A lone tryptophan sits among tyrosines, lysines and arginines in a mostly helical patch of an ANR family transcriptional regulator from Enterobacterales. This protein, possibly represented here by just one domain, is the target for a 63-residue minibinder.

Target sequence: MSNLYYEEANHAVEMERQCHKVAEYAWTRAAQYAKNPKNKAYALGRALLNSKRHSLDERYWLLKLEGQRLHAEQKQKKAIADALQAYLCEEKVS

Starting binder: SLFRARDKNDGEPIFASREPWLDFRRFALRMRRSAPGPGSEDARDARFLLRIVRSLAPYFRSQ

The two are predicted to dock like this:
């Protein structure tokens, strides 16, 4: 009987802790070994779940980086504005 | 861990996990709720996942 399904499914569970993309591929392979249609459906569902989690993690990371970039731009704009104001105040005095 | 359960299909018992199953169901429901419309890819994928959830639910309820 297909020990390959059990072996690959256990491997796929471990990969979920490391990388959702790798886990997706591992669950897809497990589905290929499955002989019981319920096991095959479960593995395909787990593969899809990991694919969607990977996509959401990637999207979140990109949004976080964009937020960090916008914050840095705002901080830089403020620093330039403060320096200009200080320069203008100094020129008035002189 | 994965667990084994009796099934009518010969030679290979159902081999799935209850804890990831609850996470699986929760994620599928969230994906359906947040999908932009019923024809979207996320809505279709959520329906597929929930079909799988329903087909395995008797085995998890009996655990």
């Amino acid at each position: 009987m297909s020990n390959l399904y059990y072996e690959e499914a256990n491997h796929a569970v471990e990969m979920e802790r490391q990388c959702h993309k790798v886990a997706e591929y591992a669950w897809t392979r497990a589905a290929q070994y499955a002989k019981n249609p319920k096991n095959k459906a479960y593995a395909l569902g787990r593969a899809l779940l990991n694919s969607k989690r990977h996509s959401l993690d990637e999207r979140y990371w990109l949004l976080k980086l964009e937020g960090q970039r916008l914050h840095a731009e705002q901080k830089q704009k403020k620093a330039i504005a403060d320096a200009l104001q200080a320069y203008l105040c100094e020129e008035k005095v002189s | 861990s994965l667990f084994r359960a009796r099934d009518k299909n010969d030679g290979e018992p159902i081999f799935a996990s209850r804890e990831p199953w609850l996470d699986f169901r929760r994620f599928a429901l969230r994906m359906r709720r947040s999908a932009p419309g019923p024809g979207s890819e996320d809505a279709r994928d959520a329906r597929f996942l929930l079909r799988i959830v329903r087909s395995l639910a008797p085995y998890f309820r009996s655990q």

Every structure and binding outcome here comes from computation, not from experiment. Each step mutates the best design so far and is compared with it. At first that is the starting binder, which has no reliably predicted position on the target.

## Step 1: F24E and F48V

Q: Are F24E and F48V likely to make the binder stickier toward the target?

A: No, likely about the same. The variant does settle into a pose: Glu24, in the binder's first helix, lies against target Leu49 and forms a salt bridge with Arg53, while Val48, in the second helix, touches target Lys52. These plausible contacts bring no clear gain, so the starting binder stays.

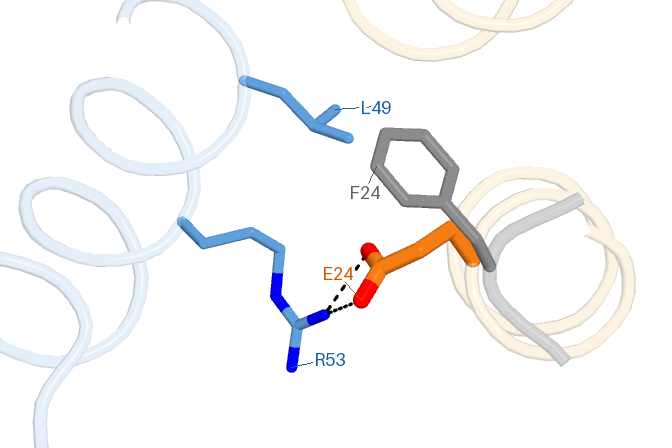
F24E near target Leu49 and Arg53, with the old binder laid onto the new pose, the old side chain gray, the new one orange and target residues blue. Each close-up shows one of several predicted models, with close polar atoms joined by dashes; a bond that most other predictions lack is treated as absent in the text.

## Step 2: L2V and D45F

Q: Up, down, or flat: predicted binding after L2V and D45F?

A: Down. The binder's loop residue 2 shrinks, and an aromatic ring replaces an acid in its second helix. Neither design has a trustworthy pose, so contacts cannot explain the drop.

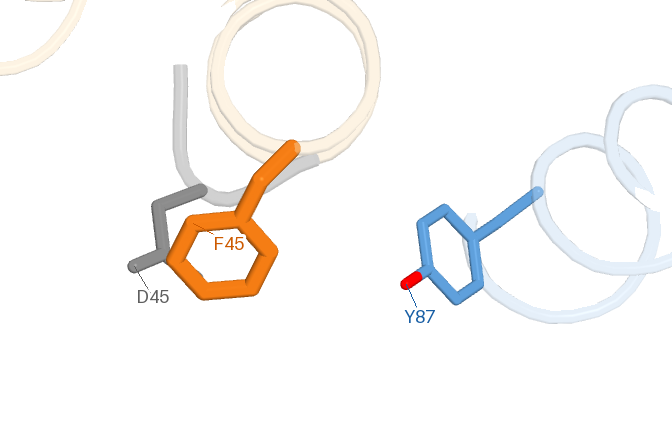
D45F near target Tyr87, with the old binder laid onto the new pose.

## Step 3: N9H and E12M

Q: Do N9H and E12M raise, lower, or preserve modelled binding?

A: They lower it. The binder's loop gains a ring at position 9 and loses a negative charge at 12. Its placement stays uncertain, and the cause is unclear.

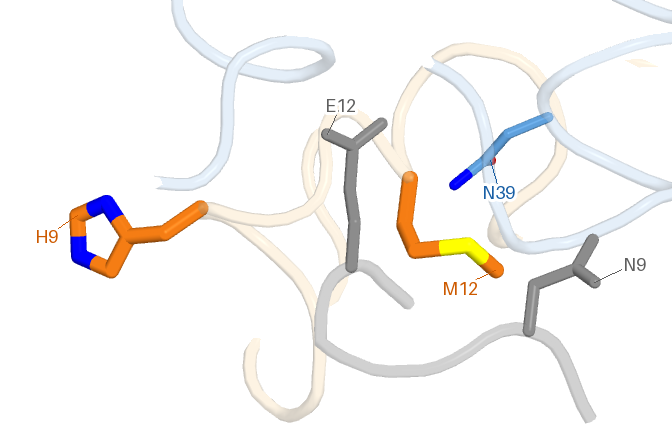
E12M and N9H with target Asn39, the old binder laid onto the new pose.

## Step 4: N9L and D45R

Q: Are N9L and D45R expected to weaken or strengthen binding?

A: Weaken it. Binder position 9 turns hydrophobic and the charge at 45 is reversed, again without a dependable pose. Added positive charge may suit a target patch rich in lysine and arginine poorly.

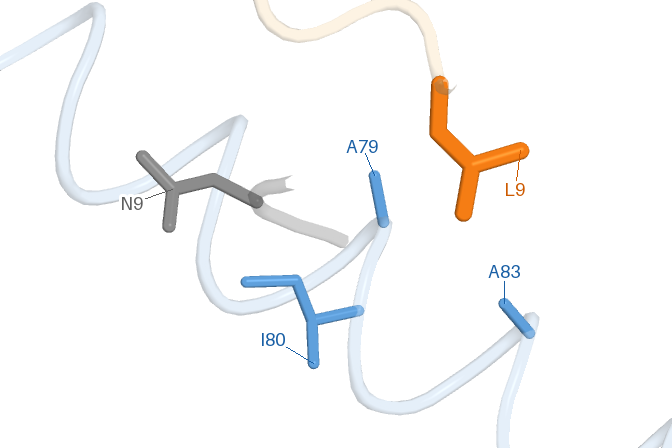
N9L near target Ala79, Ile80 and Ala83, with the old binder laid onto the new pose.

## Step 5: F27L and D42S

Q: Is the F27L and D42S variant worth pursuing for binding?

A: Not for binding, which is predicted to change little. The binder's first helix loses a ring and its second loses an acid. With no settled pose, this says little about either position's role in a working interface.

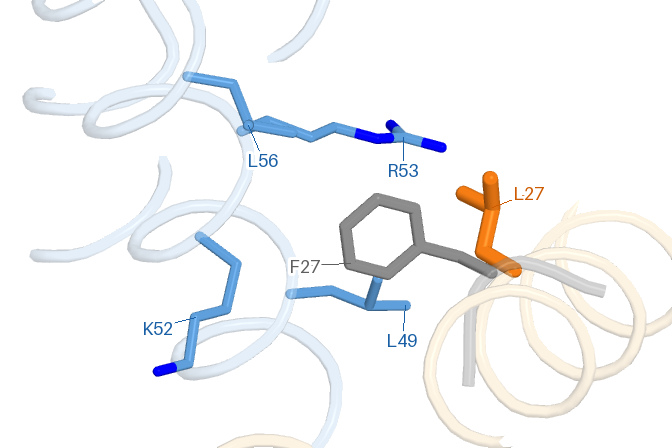
F27L with target Leu49, Lys52, Arg53 and Leu56.

## Step 6: E12K and D23N

Q: What do E12K and D23N do to the computed strength of the complex?

A: Nothing notable. One reverses a charge in the binder's loop and the other neutralizes an acid in its first helix. The binder still finds no convincing place to dock.

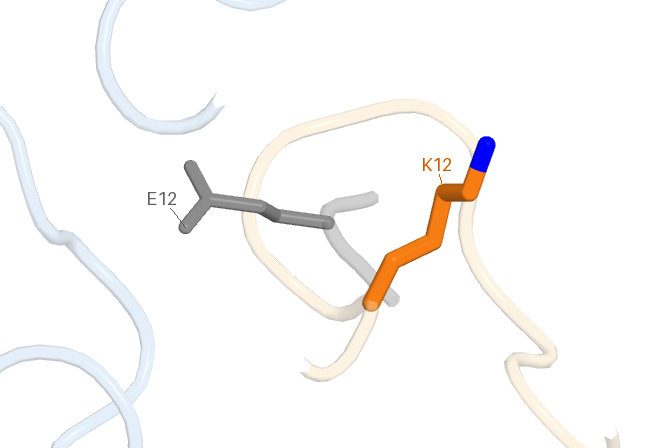
E12K, with the old binder laid onto the new pose and no target residue close enough to draw.

## Step 7: L2M and D45F

Q: Are L2M and D45F likely to make the binder stickier?

A: No, likely less sticky, and the pose remains unresolved. Every variant replacing binder Asp45 has fared worse, suggesting that the acid matters, although another mutation always comes along. The starting binder is still the best design so far.

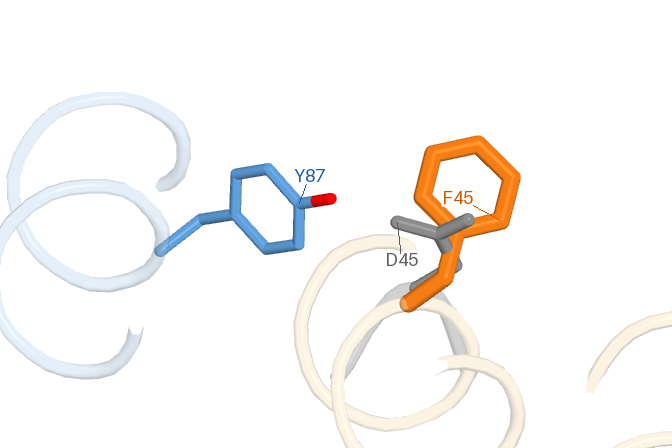
D45F beside target Tyr87, with the old binder laid onto the new pose.

## Step 8: P20A and M31L

Q: Up, down, or flat: modelled binding after P20A and M31L?

A: Up, and both mutations are carried forward. The previously unplaced binder now docks, with Ala20 grazing target Tyr42 and Arg46 and Leu31 resting on target Lys52. Both mutations lie in the first helix. Alanine generally suits helices better than proline, and leucine can cover the hydrocarbon stem of a lysine. Either or both may help.

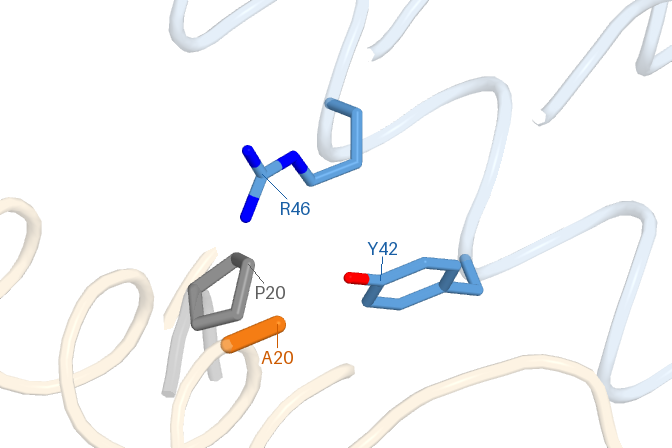
P20A with target Tyr42 and Arg46.

## Step 9: A20F and L31M

Q: Do A20F and L31M raise, lower, or preserve predicted binding?

A: They lower it. Binder Phe20 presses on target Arg46 and Leu49, where alanine only brushed the surface, and Met31 keeps the contact with target Lys52. However, binder Phe24 loses its packing against target Tyr42 and Arg46. The new ring may crowd its neighbor, though undoing M31L could also contribute.

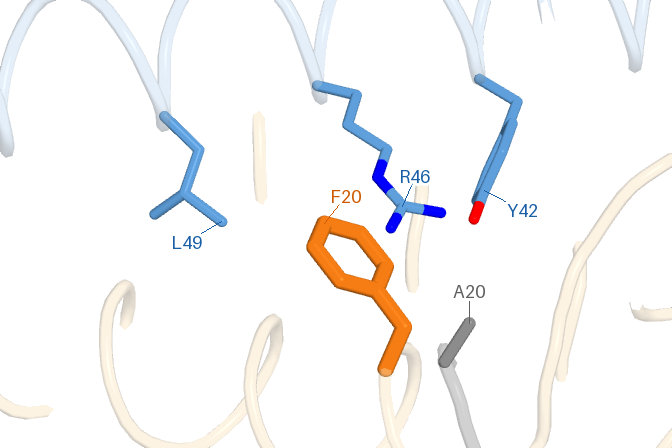
A20F with target Tyr42, Arg46 and Leu49.

## Step 10: P13G and D23P

Q: Are P13G and D23P expected to weaken or strengthen binding?

A: Weaken it greatly, leaving no reliable pose. Before the change, Pro13 in the binder's loop rests on target Tyr6, and its backbone hydrogen-bonds to Tyr6 and Asn39. Binder Asp23 forms a salt bridge with target Arg53. Glycine probably loosens the loop, while proline removes the charge and may distort the first helix.

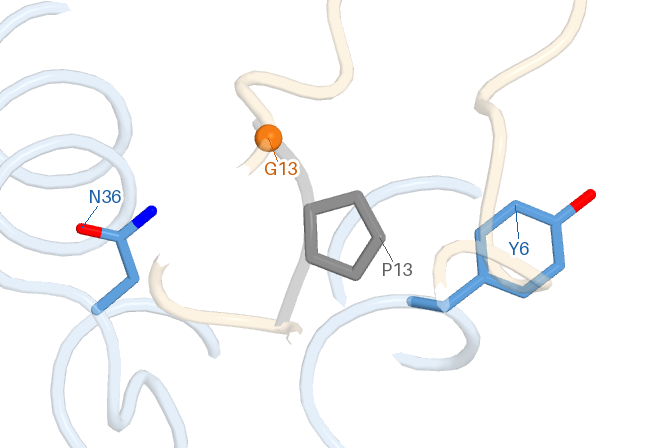
P13G with target Tyr6 and Asn36.

## Step 11: R4L and F15L

Q: Is the R4L and F15L variant worth pursuing for binding?

A: No, it is predicted to bind worse. In the binder's loop, Phe15 nestles among target Tyr5, Tyr6, Ala9, Asn10 and Trp27. Leucine keeps the backbone hydrogen bond to target Asn39 but no longer reaches Asn10 or Trp27, suggesting that this hollow favors the larger, flat ring. Binder position 4 also loses its faint touch on target Tyr6. A new contact between binder Leu2 and target Val13 does not compensate.

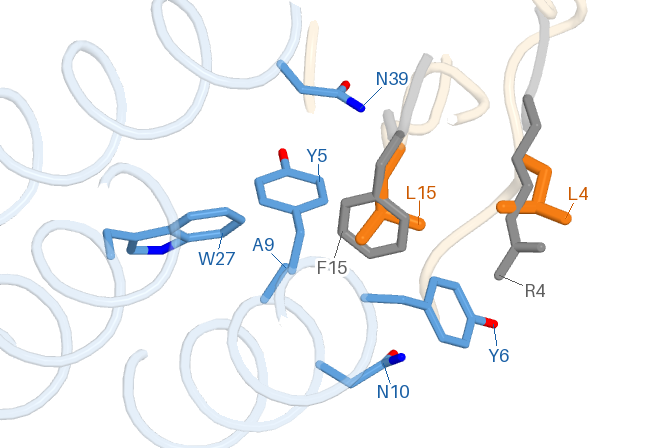
F15L and R4L with target Tyr5, Tyr6, Ala9, Asn10, Trp27 and Asn39.

## Step 12: E12N and D42E

Q: What do E12N and D42E do to the modelled strength of the complex?

A: They weaken it sharply, and the pose becomes uncertain. Beforehand, Glu12 in the binder's loop lies along target Tyr5, Ala34, Lys35 and Asn36, hydrogen-bonding to the backbone of the last two. Asp42, in the binder's second helix, pairs with target Lys52. Asparagine is shorter than glutamate and uncharged, while D42E keeps the charge but extends it. Either could upset a precise fit.

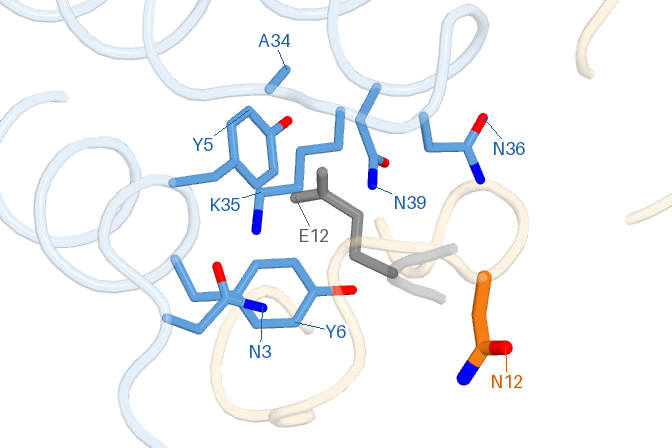
E12N with nearby target residues, including Tyr5, Ala34, Lys35 and Asn36.

## Step 13: N9D and F24M

Q: Are N9D and F24M likely to make the binder stickier?

A: Yes, likely much stickier, and this becomes the best design so far. Binder Asn9 has no lasting target contact, whereas Asp9 forms a salt bridge with target Lys38, which binder Asp7 now joins. Met24 covers the same target residues as phenylalanine: Tyr42, Gly45, Arg46 and Leu49. Binder Ala20 gains a backbone hydrogen bond to target Arg46, while binder Glu12 releases target Lys35 and some of its hydrogen bonding to Asn36. Charge pairing is an appealing explanation, but flexible methionine may also fit better, and neither mutation is tested alone.

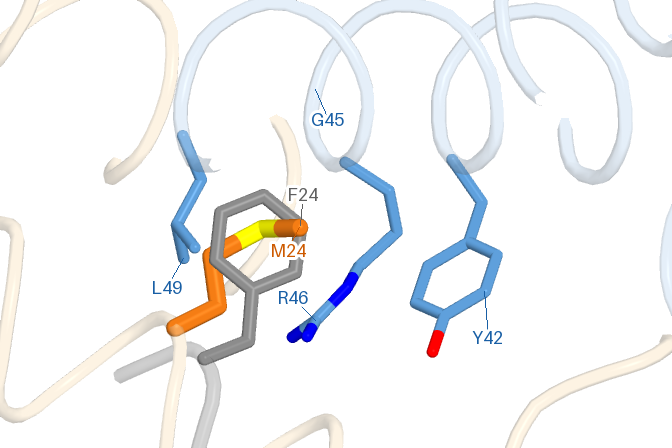
F24M with target Tyr42, Gly45, Arg46 and Leu49.

## Step 14: D7A and D23R

Q: Up, down, or flat: computed binding after D7A and D23R?

A: Down. Binder position 7 gives up its salt bridge to target Lys38 and its hydrogen bond to Asn36. Position 23 loses its bridges to target Arg46 and Arg53, which would be expected to repel an arginine. Elsewhere, binder Asp9, Asp10 and Phe15 let go of target Lys38, Asn36 and Trp27 respectively, although binder Glu12 regains target Ala34 and Lys35. The acids appear to support a wider network.

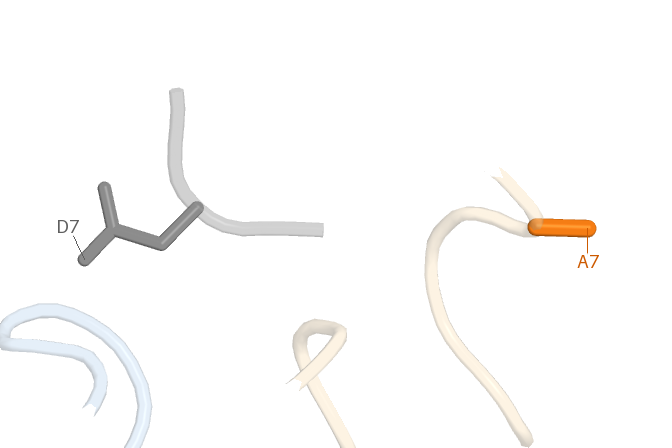
D7A, with the old binder laid onto the new pose and no target residue close enough to draw.

## Step 15: R4H and I52E

Q: Do R4H and I52E raise, lower, or preserve predicted binding?

A: They lower it. Glu52, in the binder's second helix, touches target Ala41 as isoleucine does, but a methyl group offers its charge no partner. Binder Leu56 also slips off target Lys38, and binder His4 loses arginine's light contact with target Tyr6. The unsatisfied charge is a plausible cause.

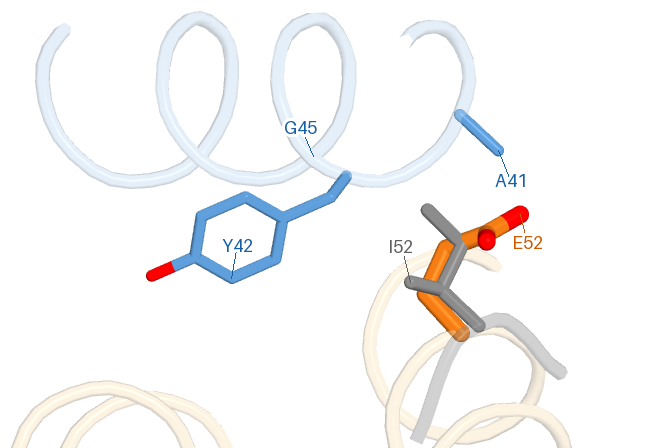
I52E with target Ala41, Tyr42 and Gly45.

## Step 16: R18K and A20H

Q: Are R18K and A20H expected to weaken or strengthen binding?

A: Weaken it. Binder position 18 makes no steady target contact as arginine or lysine. His20 keeps the backbone hydrogen bond to target Arg46 and adds packing on Val13 and Arg46, but binder Phe15 loses target Trp27. As with A20F, a ring here may gain local contact at the expense of fit elsewhere.

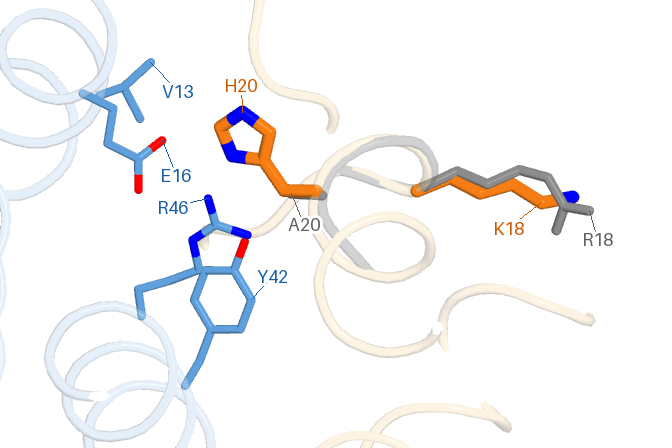
A20H and R18K with target Val13, Glu16, Tyr42 and Arg46.

## What this target wants

The best design overall comes from step 13 and carries N9D, P20A, F24M and M31L. It is predicted to bind far better than the starting binder, with a confidently modelled interface.

Final binder: SLFRARDKDDGEPIFASREAWLDMRRFALRLRRSAPGPGSEDARDARFLLRIVRSLAPYFRSQ

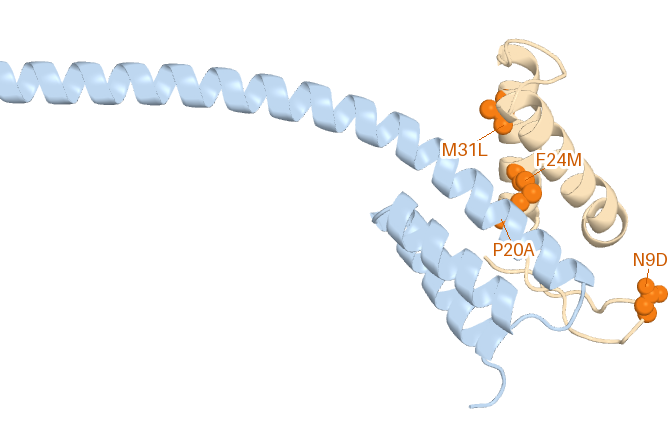
The final complex, with the target pale blue, the binder pale orange and side chains that differ from the start as orange spheres.

Because the mutations come in pairs, preferences at single positions are inferences. In the binder's loop, the predictions favor acids at 7 and 9 facing target Lys38, Asp10 and Glu12 beside target Asn36, proline at 13 against target Tyr6, and an aromatic ring at 15 reaching target Trp27.

In the binder's first helix, they favor a small residue at 20 and an acid at 23 for target Arg46 and Arg53. Hydrophobic Met24, Phe27 and Leu31 cover the target from Tyr42 to Arg53. In the second helix, Asp42 and Asp45 pair with target Lys52, while Phe48, Leu49, Ile52, Leu56 and Tyr59 pack along the target from Lys38 to Leu48.

The predictions argue against removing or resizing the interface acids, putting rings at binder position 20, loosening 13, shrinking 15, placing proline or positive charge at 23, or introducing charge at 52.